Interviewer: What is the starting design, and how does it sit on its target?

The target, ribonuclease P protein component: MPDYGVTLKKRWQFDLIFRTGLRVQGELVRLLFLRHGEDLLVGYAVGKRQGKAHVRNRGRRVLREAFRRLLPWVTPGVSLVFSLKDRALNASAVDVYHDMARLMERKGLLAENWEGPDWSSPAPPTLPRAAWENAHGRP

The 65-residue minibinder: NGLQKLEDATQDVLDSMADPMYVMDEIDAHKSRGRGLKELEAELAELMAELERALDNHDKVKAAL

The two are predicted to dock like this:
Amino acid sequence: MPDYGVTLKKRWQFDLIFRTGLRVQGELVRLLFLRHGEDLLVGYAVGKRQGKAHVRNRGRRVLREAFRRLLPWVTPGVSLVFSLKDRALNASAVDVYHDMARLMERKGLLAENWEGPDWSSPAPPTLPRAAWENAHGRP
Amino acid sequence: NGLQKLEDATQDVLDSMADPMYVMDEIDAHKSRGRGLKELEAELAELMAELERALDNHDKVKAAL
């Protein structure tokens, strides 16, 4: 299981991000995010009104694959919930990745050493804690 | 098992958040895609009730562990 980040799982976490998080969107991706200064928490969501289980499962897989490639550069101490716009339900993971990267870059959620999106680079399997902190914890 | 039920309930909450987020964005943009603002607000109220039920279920599942 590629566990880049911990899933939101407590009621107060859901309540806090939903009530106080910032909603932003790109061409394909919707993002709800909240800075809180703790660990990185991530959720992947496709609305119940957007499709049946197989549609929603595929959408969450695509979001997860896209985010896995960004995770090494994501700033710590944020909660993120990614979703897809209706027109993105059939989008490729590479297209979702590029839109997600642009969104996160625009909102200052990527580290200073981020050099832009590159789908062709292999996703890192796991970063050592120290290396990850050097890339993300500089403020 | 109880842990699988908790994972399912957690995902249900996440998915239940996505629908109202979409409608909130449409309300903020003041768009009317064949529906008026009052219709969007009514849909949002319905979706918020669904989210609250998912949160209540998550509480019940967690308490049963």

Designer: Every structure and binding effect here is computed, not measured. Residues are the binder's unless I call them the target's. Two helices cover target F14 and F18 with nonpolar side chains, including L14, M17, M24, L51 and L55. Q11 and D15 hydrogen-bond to the target's backbone, while acidic residues pair with its arginines.

Interviewer: What does L47R do in the first round?

Designer: Predicted affinity increases, making this the reference, the design that further swaps build on. On helix 2, leucine rests against target R49, whereas arginine only grazes it. Target R49 loses its salt bridges to E43 and E46 and meets Y22 instead. These contacts don't readily explain the gain.

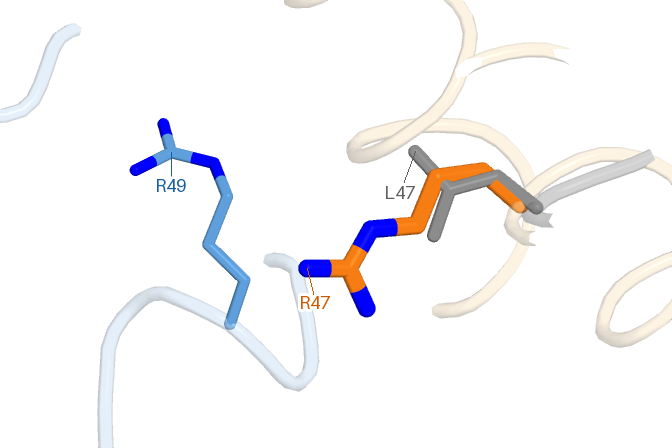
L47R beside target R49, with the old side chain gray, the new one orange and the target's residues blue. In every panel, a dashed line is a polar contact in that particular model; the text counts only contacts that most of the models share.

Interviewer: And Y22R+H58F?

Designer: The pair increases predicted affinity, and both swaps stay. On helix 1, R22 keeps tyrosine's contact with target R30 but not target R49. On helix 2, F58 trades a hydrogen bond to target K9's backbone for broader packing across target K9, K10, R11 and F14. That fuller cover may help, but neither swap is tested alone.

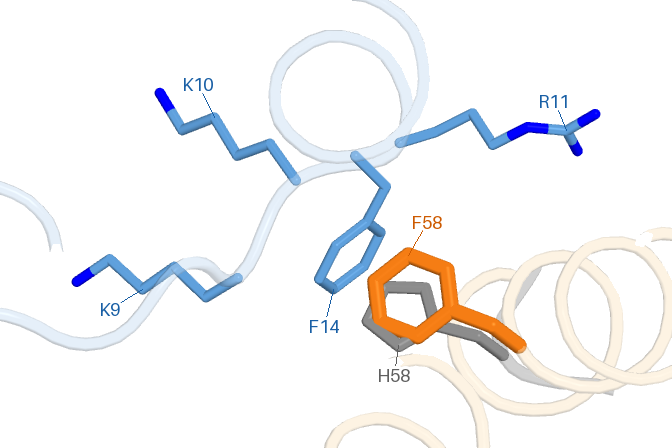
H58F with target K9, K10, R11 and F14.

Interviewer: How does D25E fare?

Designer: Predicted affinity is about the same, so the reference stands. On helix 1, aspartate bridges target R23 and R30. The longer glutamate keeps the latter and exchanges the former for a hydrogen bond to target Q25, perhaps an even trade.

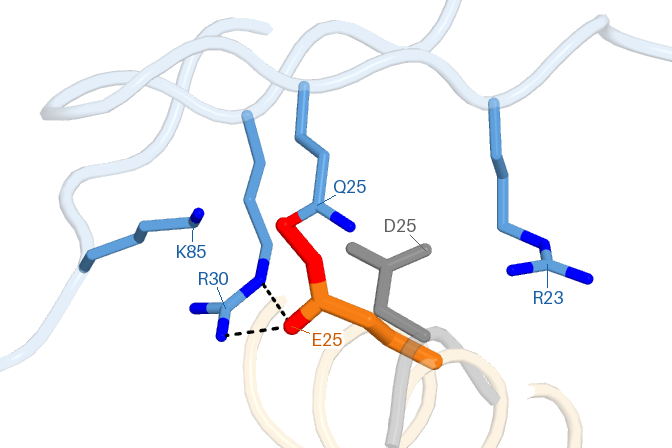
D25E with target R23, Q25, R30 and K85.

Interviewer: What about R22F+D59I?

Designer: Predicted affinity decreases, and neither is kept. F22 adds contact with target R49 while staying against target R30. On helix 2, I59 still touches target R11 but cannot form aspartate's salt bridge. Losing that charge pair is a plausible cost, though either swap could be responsible.

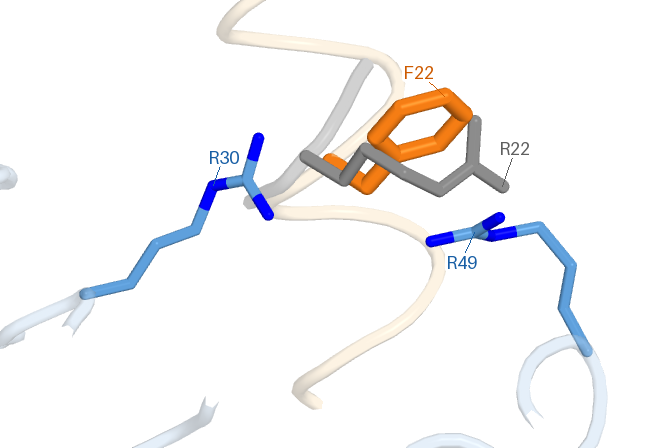
R22F with target R30 and R49.

Interviewer: What comes of L51F?

Designer: Little changes in predicted affinity, so leucine stays. Both side chains lean on target F18 from helix 2, and the larger ring finds no new partner.

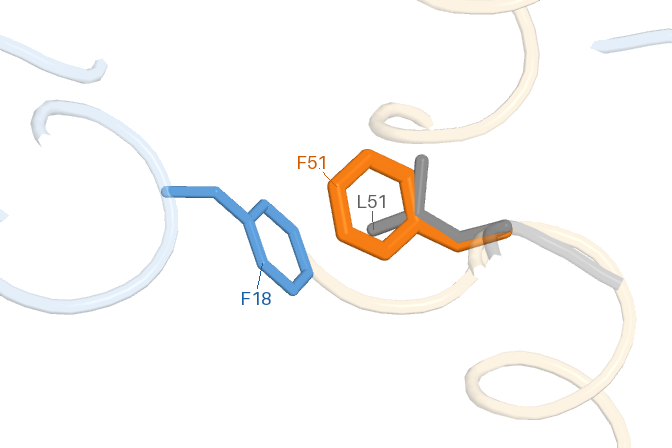
L51F beside target F18.

Interviewer: And R53K?

Designer: Predicted affinity holds level, and the swap is dropped. It preserves the positive charge at a helix 2 position where neither residue steadily touches the target.

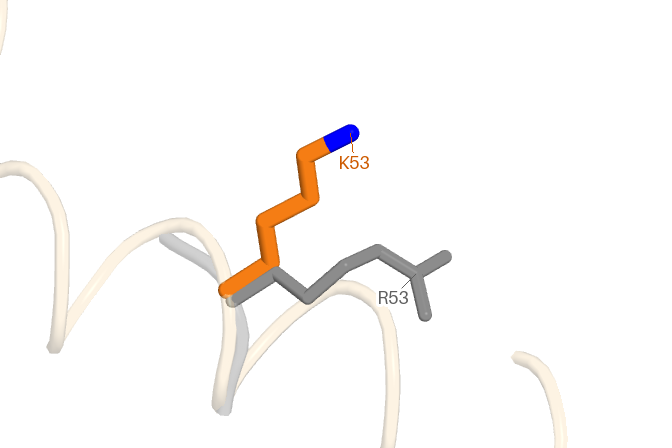
R53K, with no target residue close enough to draw.

Interviewer: What happens with D15M+D25L?

Designer: Predicted affinity decreases sharply, and the pair is discarded. The variant cannot be placed reliably, so its contacts are unknown. In the reference, D15 on helix 1 hydrogen-bonds to target V46's backbone and pairs with target R60, while D25 bridges target R23 and R30. Nonpolar side chains can do none of this, which probably matters, though the blame cannot be divided.

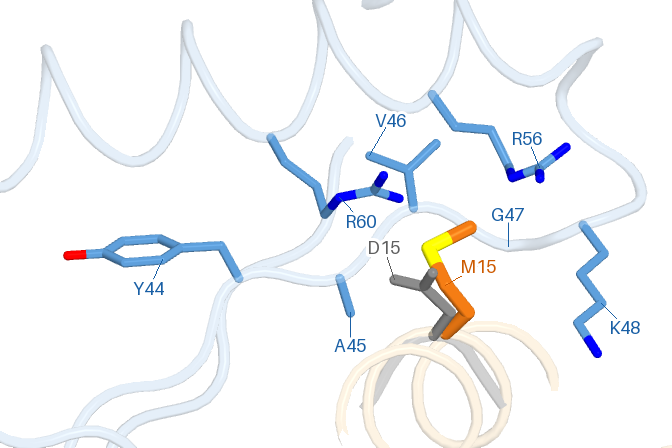
D15M laid onto the earlier design's pose, near target V46, R56 and R60.

Interviewer: How about R47A?

Designer: This increases predicted affinity and becomes the reference. Arginine puts a positive charge beside target R49, while alanine makes no lasting contact. Relief of repulsion may contribute, but charge cannot be the whole story, since arginine outperforms the neutral leucine. The position seems to do better without leucine's bulk against target R49.

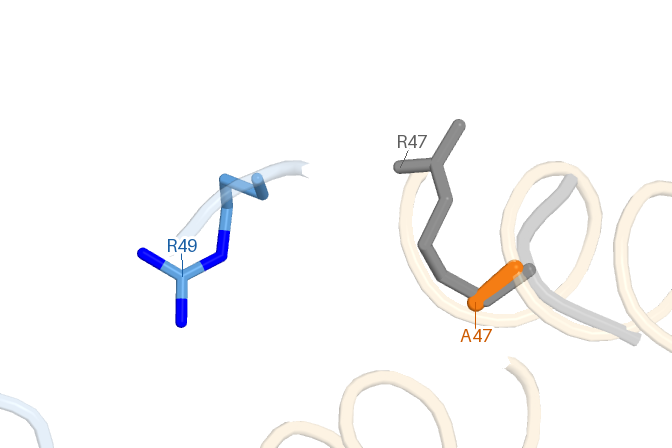
R47A beside target R49.

Interviewer: What does R22H+M24E give?

Designer: A large decrease in predicted affinity, so both are rejected. No trustworthy bound arrangement emerges. In the reference's helix 1, R22 lies against target R30, and M24 against target F18 and R23. Glutamate may pay a price for shedding water beside that aromatic ring, but histidine's share is unknown.

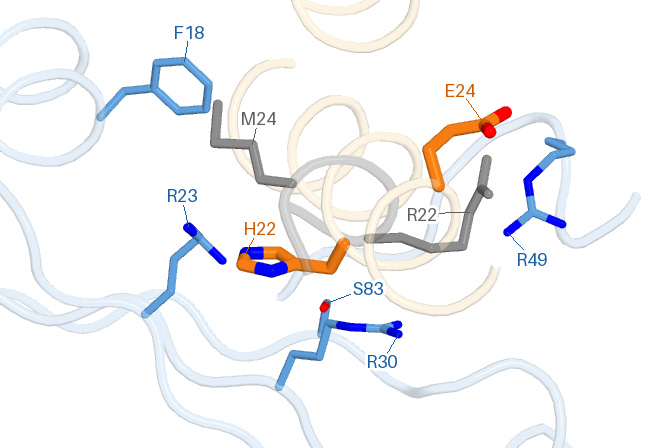
R22H+M24E laid onto the earlier design's pose, near target F18, R23, R30 and R49.

Interviewer: And R53K on this reference?

Designer: Again predicted affinity is essentially unchanged, and arginine remains. Neither side chain engages the target consistently.

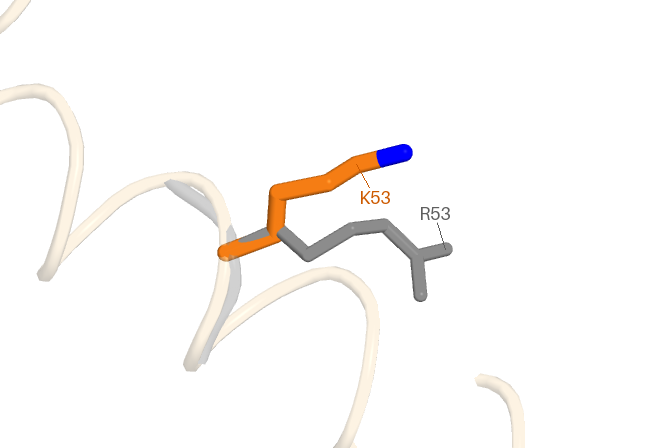
R53K, with no target residue within drawing range.

Interviewer: What is the effect of D19A?

Designer: Predicted affinity stays about level, and the reference keeps D19. Alanine gives up this helix 1 residue's packing and salt bridge with target R49. That bridge appears dispensable, perhaps because water competes well for both charges.

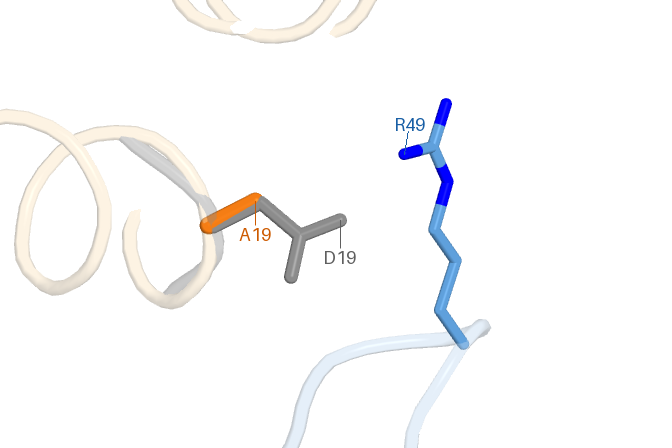
D19A beside target R49.

Interviewer: How does L37V do?

Designer: Predicted affinity increases, so valine joins the reference. This position is in the loop between the helices, and neither leucine nor the smaller valine has a steady target contact. The interface offers no explanation.

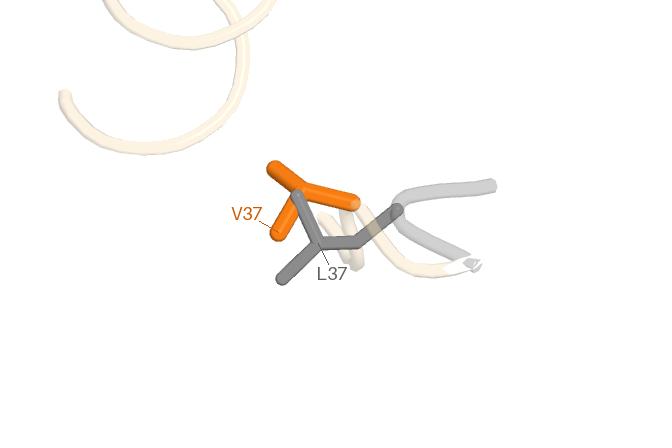
L37V, with no target residue near enough to show.

Interviewer: What about D15Q+M24D?

Designer: Together they decrease predicted affinity and are set aside. Q15 still touches target R60 but loses the salt bridge and the bond to target V46's backbone. Q11 also loses its bond to target Y44's backbone. D24 gains a salt bridge with target R23 but gives up methionine's contact with target F18. Either swap could carry the cost.

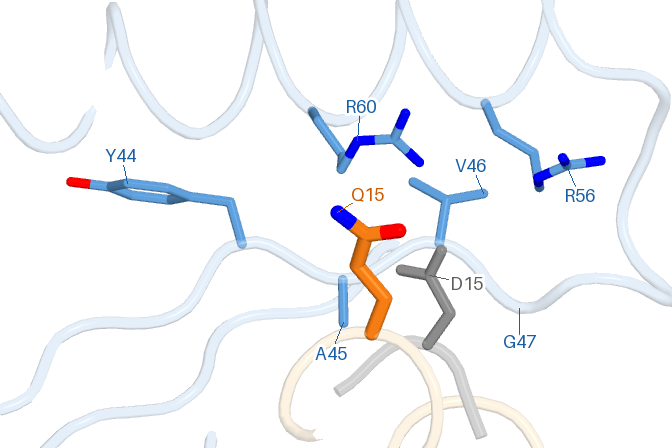
D15Q with target Y44, V46, R56 and R60.

Interviewer: How does L14M+E52W turn out?

Designer: Predicted affinity decreases, so the reference takes neither. On helix 1, leucine sits against target F14 and G43. The more flexible methionine keeps both and also reaches target L8, Y44, A45 and V81. On helix 2, tryptophan leans on target R11, where glutamate has no lasting contact. Meanwhile T10 loses touch with target F14, D19 with target R49, and F58 with target R11. The new side chains may gain contacts at their neighbours' expense, but their separate effects are unknown.

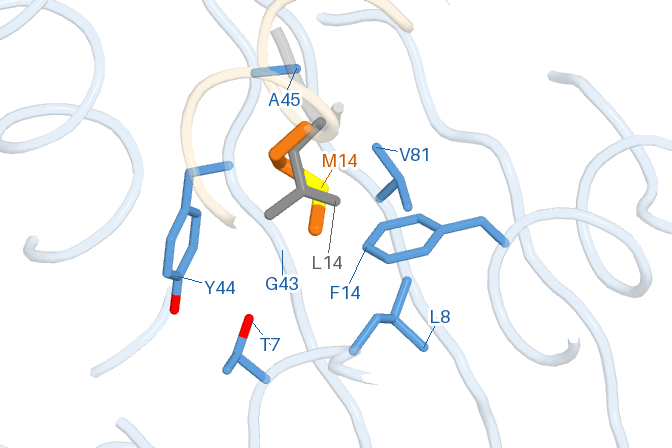
L14M with target L8, F14, G43, Y44, A45 and V81.

Interviewer: And D15Q alone?

Designer: It decreases predicted affinity by itself, so aspartate stays. Glutamine hydrogen-bonds to target R60, yet the salt bridge and the bond to target V46's backbone disappear again, as does Q11's bond to target Y44. The short, charged aspartate probably suits this site because it can engage both backbone and arginine, and it may help hold Q11 in place too.

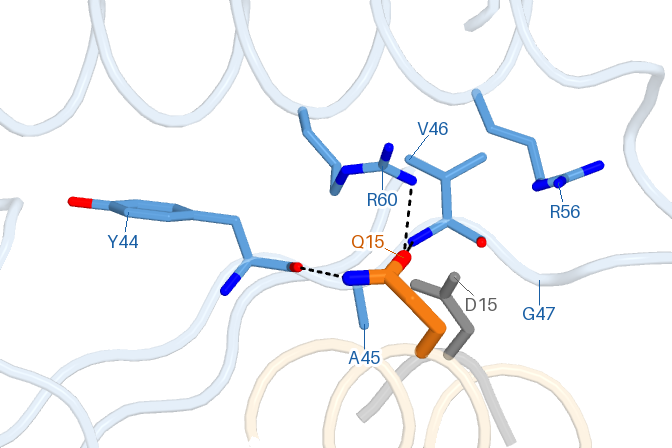
D15Q among target Y44, V46, R56 and R60.

Interviewer: What does L55K do?

Designer: There is no clear shift in predicted affinity, and leucine is retained. From helix 2, leucine covers target R11 and F14. Lysine leaves target F14 and brings its charge close to target R11, but it forms a salt bridge with the target's D15, and its backbone hydrogen-bonds to target R11. The gains and losses may roughly cancel.

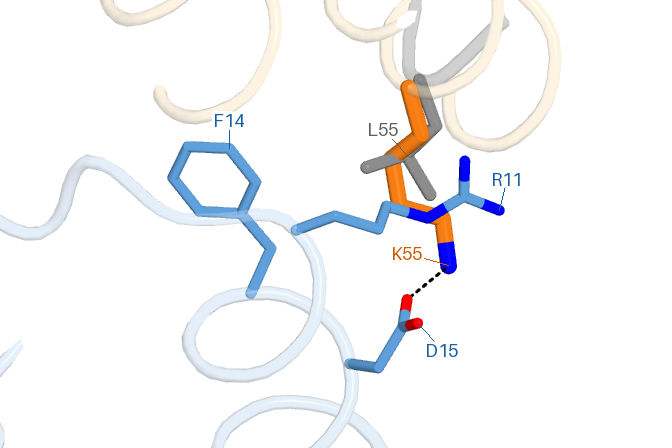
L55K with target R11, F14 and D15.

Interviewer: And L51F on the current reference?

Designer: Predicted affinity is once more about the same, so the swap is not adopted. Either residue meets only target F18, which suggests that leucine already supplies enough nonpolar surface.

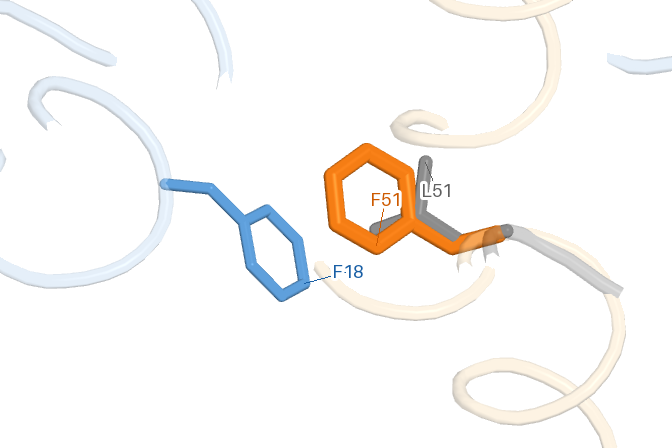
L51F next to target F18.

Interviewer: What happens with D25S?

Designer: It brings a decrease in predicted affinity, and aspartate is kept. D25 pairs with target R23 and R30 and rests against target Q25. The small, neutral serine loses both salt bridges and only brushes target Q25 and R30. Farther off, T10, M17 and F58 all lose contact with target F14. Since glutamate is tolerated here, the negative charge is probably what matters.

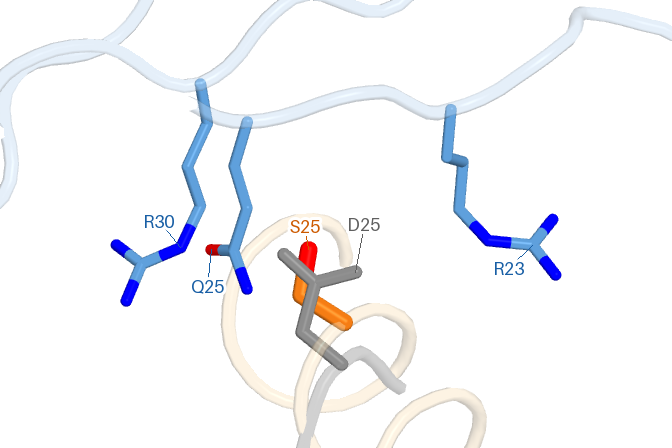
D25S with target R23, Q25 and R30.

Interviewer: Which design comes out best overall?

Designer: The one carrying Y22R+L37V+L47A+H58F relative to the start. Its predicted affinity is far higher than the starting design's, and its interface is modelled with confidence.

Its sequence is: NGLQKLEDATQDVLDSMADPMRVMDEIDAHKSRGRGVKELEAELAEAMAELERALDNFDKVKAAL

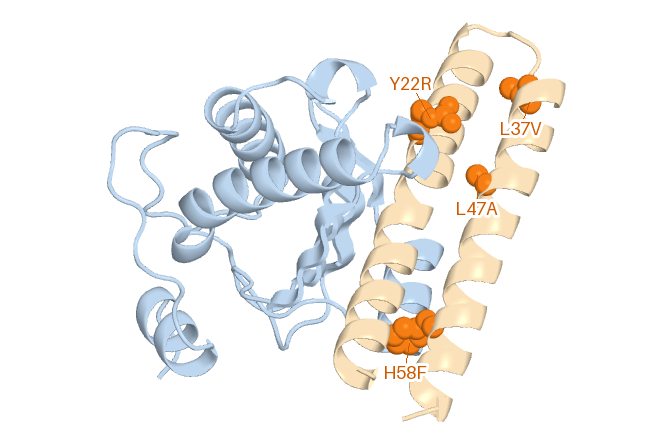
The whole final complex, with the target pale blue, the binder pale orange and the side chains that differ from the start as orange spheres.

Interviewer: What does this target want from a binder?

Designer: The predictions favor nonpolar cover over target F14 and F18, supplied by V13, L14, M17, P20 and M24 on helix 1 and by M48, L51, L55 and F58 on helix 2. Around that patch they favor acids facing arginines. The clearest cases are aspartate at 15, which engages target R60 and V46, and aspartate or glutamate at 25, beside target R30. They also favor alanine at 47, R22 together with F58, and, for reasons the contacts don't reveal, valine at 37. Positions 19, 51, 53 and 55 tolerate the swaps tried.

They argue against removing the charge at 15 or 25. Less certainly, because the evidence comes from paired swaps, they also disfavor an acid at 24, losing the acid at 59, and methionine at 14 combined with tryptophan at 52.